Shaping a Minibinder for the Sporulation Protein YlmC

The target is YlmC, a sporulation protein of the PRC-barrel domain family from the Terrabacteria group; the sequence shown may be one domain of it.

Target sequence: MNTESGTMMGLHDSGQMLADPGQDIRGRKVQDRDGNDVGKVDDLLVDTEHQKVRLLRVEHGGLFGIGATPVFIPVEAVERVTDDEVGIDRSRIQVADAPPYDPELVDRDEYFNKLYNYYGYAPYWSPGYIPPSRGFFR

The starting binder has 73 residues: GPETDNERFDRVKAEAEAEFEAVMKSDPSERKPRFLALSAELKARAADDPVTMAAVKNIIGQFRKFVPGHKPQ

Computed backbone of the complex, before any changes:
């Protein structure tokens, strides 16, 4: 099966401007639906064709002084954004159970298809995708 | 009161971290086989508890970067 997630890049590496610069929430803390800490937004994955944020890259915990293993959270899971925090509608346990990111085992497109399916969202590149009309990441 | 899901998640993560830290302190030639064995053991013990399984998977993922070429089952 083929997917078309190939235009998605980390914001840090893309040199891109977001269509909505106010959506640059890197550095904000992520809380789960019960207020538990999930991690911090360390990068954003951007659909470079539309200049829109599609996924949060979130780091939580580091070992041996090395940076945390990132997790990816679709923006569709974001329910609240303030100056300091990002709230998601999943528990941190659900986030921890998401498909692991391992580029040695699965190609990028296969990984993101699994990730969207895990969260129960249509991928933004799919023919039936309906963009959110409300919320911070509309 | 009884241990919550979040308390169990945190406890299992801390216990698994300690075990994997011990693996990383072993002889370099033993690290990969011990990582794989411990990972399989922890997943088997967690098979009936989704909270424990999520914690185990999270910690395995964190330690994977210290064992290049690892492939999870």
């Amino acid at each position: 099966m083929n997917t078309e997630s190939g235009t998605m890049m980390g914001l840090h590496d893309s040199g891109q401007m977001l269509a909505d610069p106010g959506q640059d929430i890197r550095g904000r803390k992520v809380q789960d639906r019960d207020g538990n800490d999930v991690g911090k937004v360390d990068d954003l994955l951007v659909d470079t064709e539309h200049q829109k944020v599609r996924l949060l890259r979130v780091e939580h915990g580091g070992l041996f002084g090395i940076g945390a293993t990132p997790v990816f959270i679709p923006v569709e899971a974001v329910e609240r954004v303030t100056d300091d925090e990002v709230g998601i509608d999943r528990s941190r346990i659900q986030v921890a159970d998401a498909p692991p990111y391992d580029p040695e085992l699965v190609d990028r497109d296969e990984y993101f298809n699994k990730l969207y399916n895990y969260y129960g969202y249509a991928p933004y590149w799919s023919p039936g995708y309906i963009p959110p009309s409300r919320g911070f990441f509309r | 009161g009884p241990e919550t899901d979040n308390e169990r998640f945190d406890r299992v993560k801390a216990e698994a971290e300690a075990e994997f830290e011990a693996v990383m302190k072993s002889d370099p030639s033993e690290r990969k086989p011990r990582f794989l064995a411990l990972s399989a053991e922890l997943k088997a013990r967690a098979a009936d508890d989704p909270v424990t399984m999520a914690a185990v998977k999270n910690i395995i993922g964190q330690f994977r970067k210290f064992v290049p070429g690892h492939k999870p089952q």

The site on the target combines a helical stretch, bearing R92, I93, A96 and D97, with loops that include L63 to A68 and P100 to L105. The binder faces it with helices 1 and 3 and its tail loop. All structures and binding outcomes here come from computation, and none has been measured. Each mutant is built on, and compared with, the current lead, initially the starting binder. Substitutions always refer to the binder.

The first mutant combines Q62N and F66I in helix 3. Q62 grazes target H60, L63 and T69, while F66 rests against target L63, F64 and I66. The model suggests that the pair leaves affinity about where it was, so the lead is unchanged. N62 meets target A68, and the isoleucine keeps only target I66, so the ring's wider reach appears dispensable.

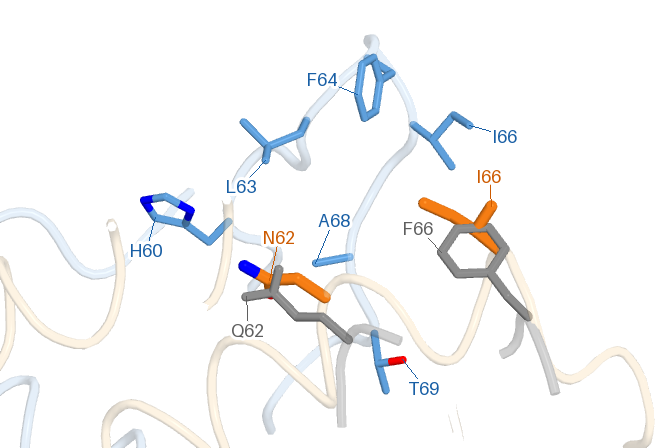
Q62N and F66I near target L63, F64, I66 and A68, with old side chains gray, new ones orange and target residues blue. Only one of the repeated predictions is pictured each time, with dashes for its possible hydrogen bonds; the text goes by what most predictions agree on, which may be fewer bonds.

Next come F63M and K65R, also in helix 3. F63 lies against target L63 and F64, and K65 hydrogen-bonds to the backbone of target G67. The predicted association seems to hold, and the lead stays. Both replacements keep these contacts, probably because methionine is still hydrophobic and arginine still donates hydrogen bonds.

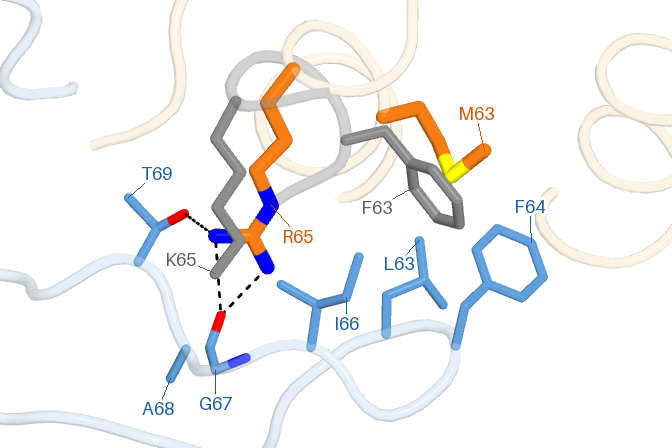
F63M and K65R beside target L63, F64 and G67.

In helix 1, N6T and F9P replace an asparagine that hydrogen-bonds to target R92 and a ring that covers target R92, I93 and A96. This mutant is computed to be affinity-reducing and is set aside. It has no reliable docked position. Proline removes the ring and may distort the helix, though threonine could share the blame.

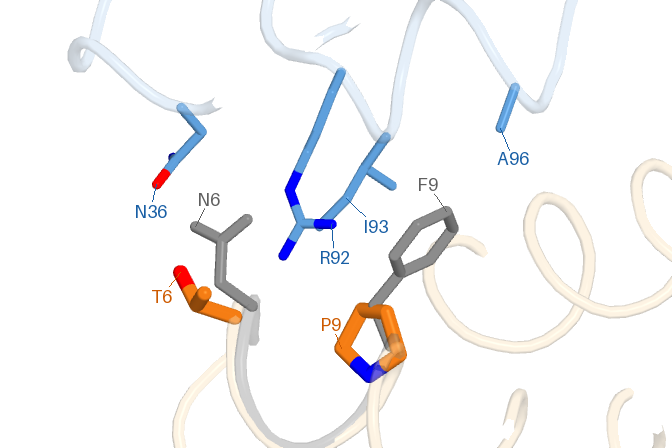
N6T and F9P, overlaid on the lead's pose, near target R92, I93 and A96.

The following mutant carries M53R and N58V in helix 3 and P72L in the tail. M53 has no lasting target contact, N58 touches target A96, and P72 touches target L105. Predicted affinity improves greatly, and this becomes the current lead. R53 forms a salt bridge with target D97, V58 sits against target A96, and L72 only skims the target. Binder V51 and A54 gain contact with target I93, while some contacts with the target's L63 to G67 loop disappear. A closer fit to the target helix may explain the gain, but no single substitution can be credited.

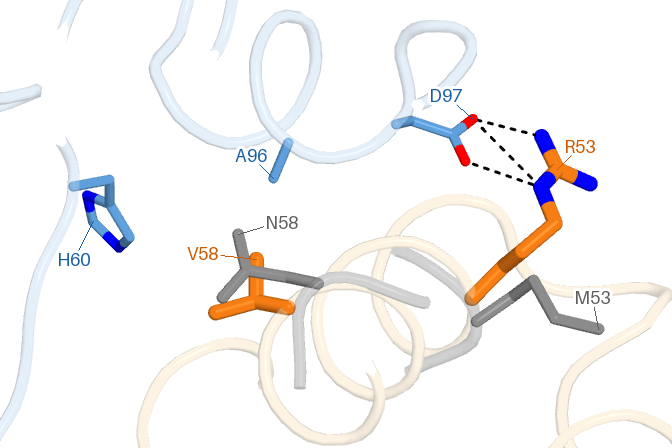
M53R and N58V beside target A96 and D97.

D10P and V58S alter the helix 1 aspartate that pairs with target R92 and the valine against target A96. The model suggests far lower affinity, and the lead is retained. No dependable pose emerges. Proline removes a charge and strains the helix, while serine gives up nonpolar surface; either could be responsible.

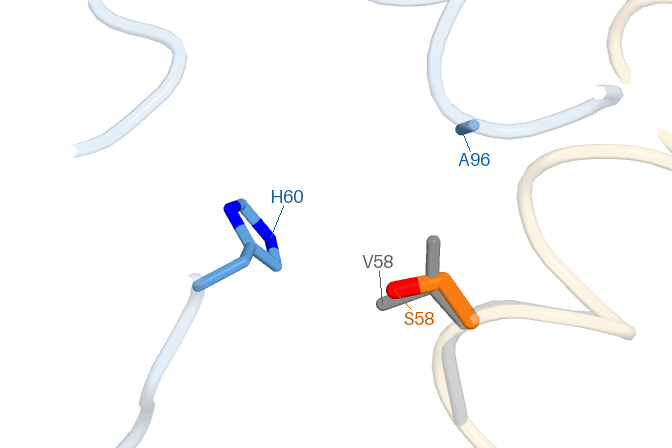
V58S, overlaid on the lead's pose, near target H60 and A96.

K13D, R53N and Q62H are tested together. K13 in helix 1 lies near the like-charged target R92, R53 pairs with target D97, and Q62 brushes target G65 and A68. The modelled association deteriorates sharply, so none is kept. The binder's placement becomes uncertain. An aspartate near arginine might look attractive, but any such benefit fails to rescue this combination, and the cause remains unresolved.

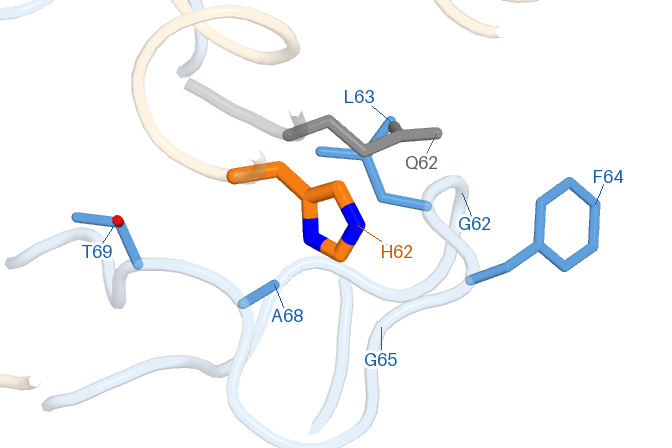
Q62H near target L63, F64, G65 and A68.

F9L changes the ring over target R92, I93 and A96, and H70R changes a tail residue at the fringe of target E104 and L105. The prediction classes this mutant as affinity-reducing, and it is dropped. R70 gains a salt bridge with target D102, but L9 reaches only target R92, and binder A54 loses target I93. Packing on the target helix plausibly matters more than an ion pair from a flexible tail.

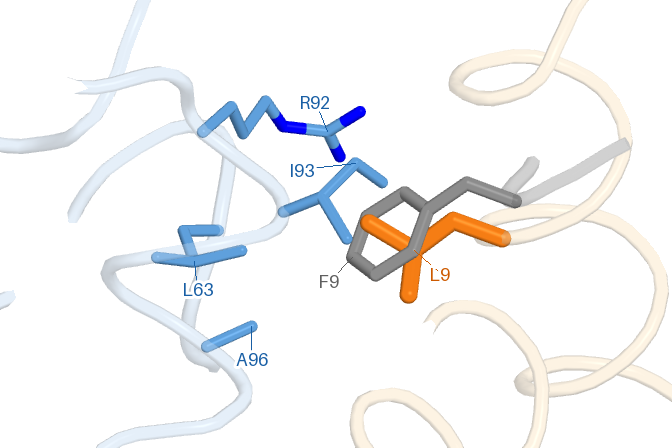
F9L beside target R92, I93 and A96.

The next pair is E21D, at a helix 1 position without steady target contact, and A54V, at a helix 3 position facing target I93, A96 and D97. Computed affinity improves, giving a new lead. D21 remains off the interface, and V54 meets the same residues as alanine did. The pose shifts, costing R53 its salt bridge and F9 its contact with target A96. Fuller packing by valine is the likelier cause, although it is not tested alone.

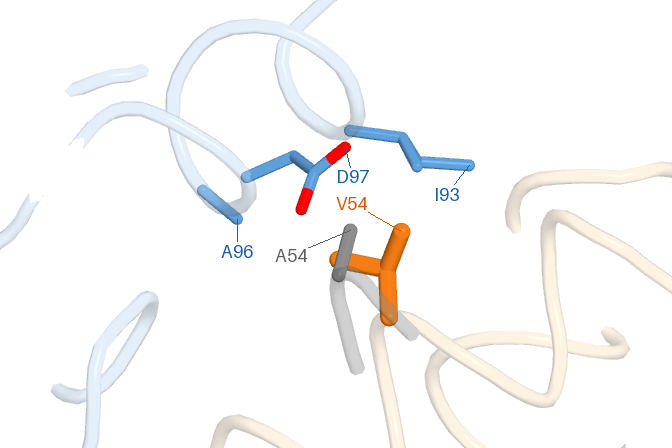
A54V against target I93, A96 and D97.

N6Q lengthens the amide that hydrogen-bonds to target R92, and L72M replaces a residue only just reaching target L105. The model suggests that affinity falls steeply, and the lead stands. The mutant cannot be docked with confidence. Since position 72 is peripheral, altered hydrogen-bond geometry at position 6 is the stronger suspect.

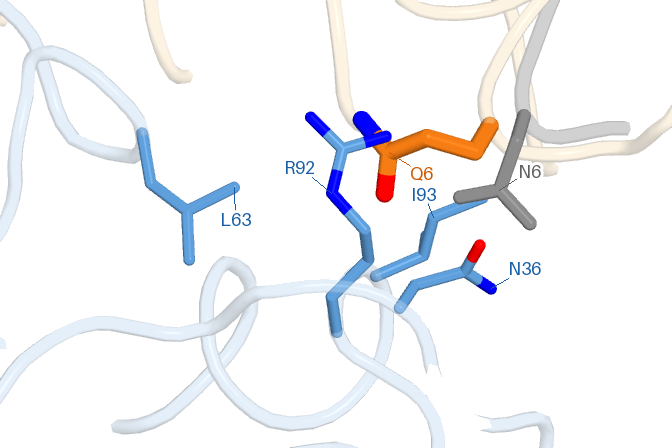
N6Q, overlaid on the lead's pose, near target N36, R92 and I93.

D10G, made alone, removes the side chain that forms a salt bridge with target R92. The predicted association weakens drastically, and D10 is kept. No trustworthy pose remains. The ion pair probably anchors helix 1, although glycine, like the earlier proline, may also destabilize that helix.

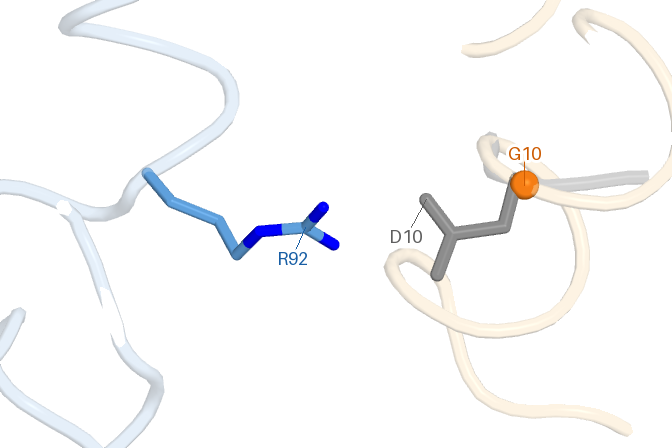
D10G, overlaid on the lead's pose, opposite target R92.

Q62W puts a large ring in place of the glutamine resting on target G65. It is computed to be affinity-neutral, and the lead is unchanged. Tryptophan lies against target I66 and G67. This edge of the interface apparently has room for bulk without rewarding it.

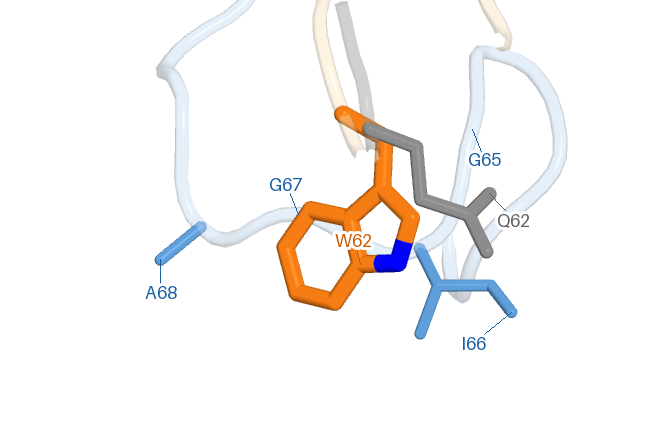
Q62W beside target G65, I66 and G67.

Another mutant joins V54N, K57Y and K71N. V54 contacts target I93, A96 and D97; K57 in helix 3 binds both the carboxylate and the backbone of target D97; and K71 in the tail grazes target E104. Predicted affinity worsens greatly, and all three are discarded. The model finds no convincing placement, perhaps because a polar amide enters a nonpolar contact just as the charge pairing is removed.

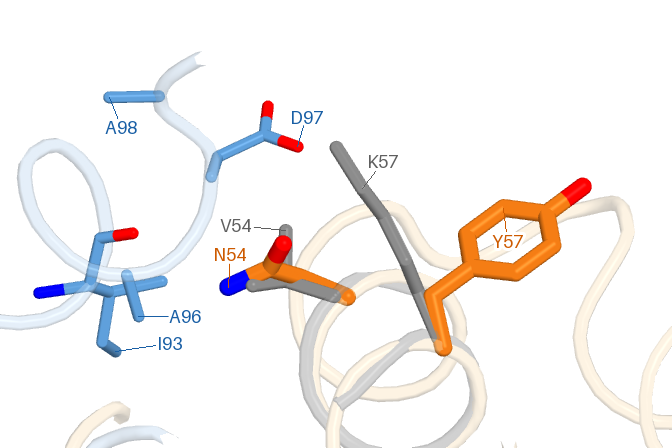
V54N and K57Y, overlaid on the lead's pose, near target I93, A96 and D97.

K57I tests the lysine bound to target D97 on its own. The model suggests lower affinity, so lysine stays. Isoleucine makes no lasting target contact. Its short hydrocarbon side chain can supply neither the salt bridge nor the hydrogen bond, which likely explains the loss.

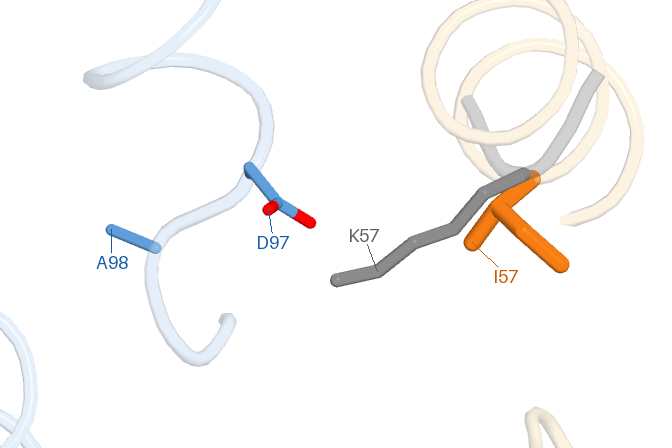
K57I near target D97 and A98.

L72V shortens the tail residue that skims target L105. The modelled association seems to hold, and the lead keeps its leucine. Valine makes the same marginal contact, suggesting that little depends on it.

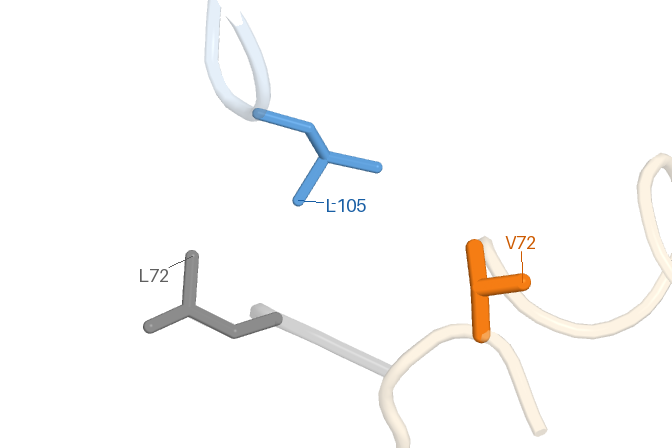
L72V near target L105, with the earlier binder overlaid on the new pose.

G61R adds a long side chain at a helix 3 position with no steady target contact. It is predicted to be affinity-enhancing and becomes the current lead. R61 lies against target P100, binder Q62 gains a hydrogen bond to the backbone of target I66, and F9 trades target L63 for A96. No new salt bridge appears, so added packing, and perhaps a steadier helix without glycine, are the likely benefits.

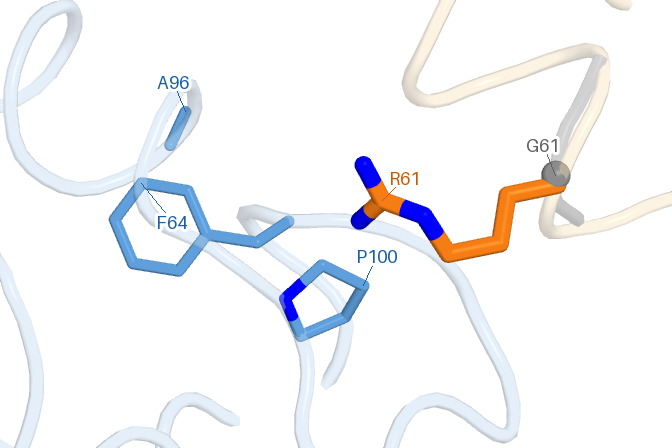
G61R near target F64, A96 and P100.

K71Y replaces a tail lysine loosely touching target D102, E104 and L105. Computed affinity is roughly maintained, and the lead does not change. Tyrosine finds no stable partner, so the lysine's fleeting contacts seem to contribute little.

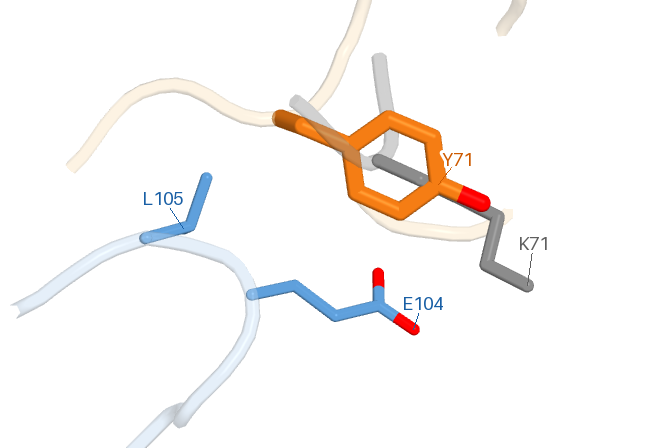
K71Y near target E104 and L105, with the earlier binder overlaid on the new pose.

N6E and K13A change two helix 1 residues: N6 hydrogen-bonds to target R92, and K13 now hydrogen-bonds to the backbone of target L63. The model suggests reduced affinity, and neither is adopted. E6 forms a salt bridge with target R92 but approaches the like-charged target D32 and D34. A13 loses contact, as do binder F9 with target R92 and binder K57 with the backbone of target D97. Repulsion and lost contacts may together outweigh the new ion pair.

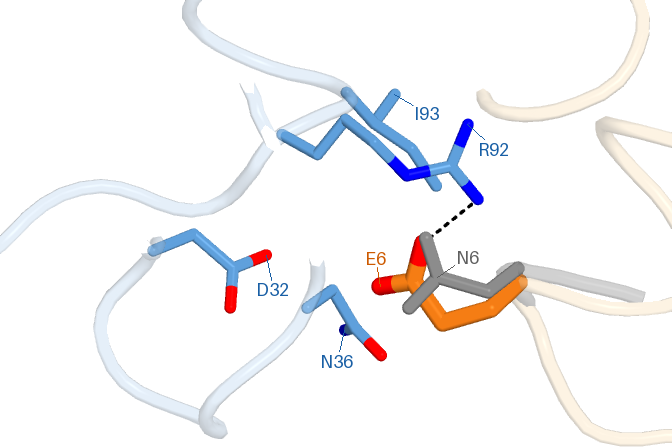
N6E among target D32, N36, R92 and I93.

V54A, K65N and F66H all fall in helix 3. V54 sits against target I93, A96 and D97, K65 bonds to the backbone of target G67, and F66 no longer has a steady target contact. The predicted association deteriorates severely, leaving the lead in place. A54 and N65 keep the same partners, H66 stays clear, and R53 regains its salt bridge, but the K13 hydrogen bond and some packing by N6 and Q62 vanish. Shrinking position 54 probably contributes, though the contacts do not fully explain so large a drop.

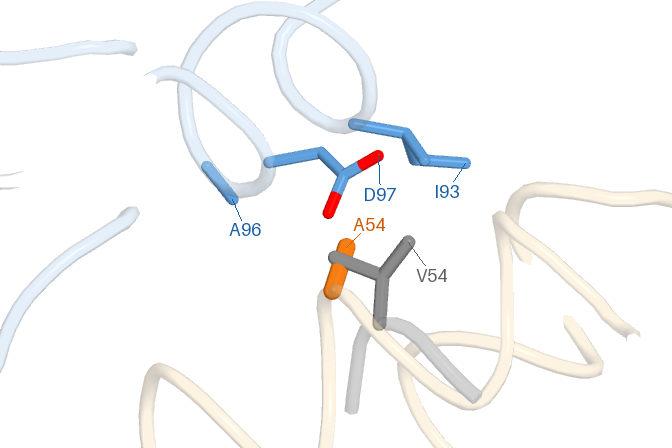
V54A against target I93, A96 and D97.

The best design overall carries E21D, M53R, A54V, N58V, G61R and P72L. It is predicted to bind far better than the starting binder, with a confidently modelled interface.

Final sequence: GPETDNERFDRVKAEAEAEFDAVMKSDPSERKPRFLALSAELKARAADDPVTRVAVKVIIRQFRKFVPGHKLQ

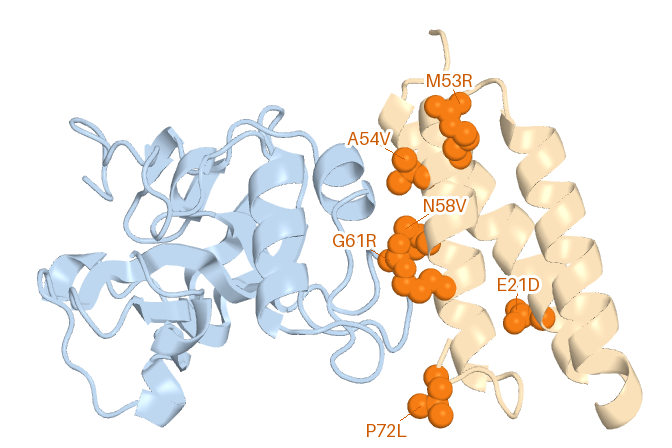
The final complex, with the target pale blue, the binder pale orange and side chains that differ from the start as orange spheres.

For this target, the predictions favor a binder that pairs with both R92 and D97 of the target helix and covers the nonpolar surface between them. Target R92 is best met by an acid at binder position 10 and a short neutral amide at 6, and target D97 by lysine at 57. An aromatic ring at 9 and valine at 54 cover target I93 and A96, supported by V51. Along the target loops, the favored design places V58 against F64 and a long side chain at 61 against P100, while binder K13, Q62 and K65 hydrogen-bond to the backbone.

Binder positions 62, 71 and 72 each tolerate a substitution with little predicted effect. The predictions disfavor glycine or proline in the contact region of helix 1 and loss of the lysine at 57. On the weaker evidence of combined substitutions, they also disfavor smaller or polar residues at 9, 54 and 58, and an acid at 6, close to the target's own aspartates.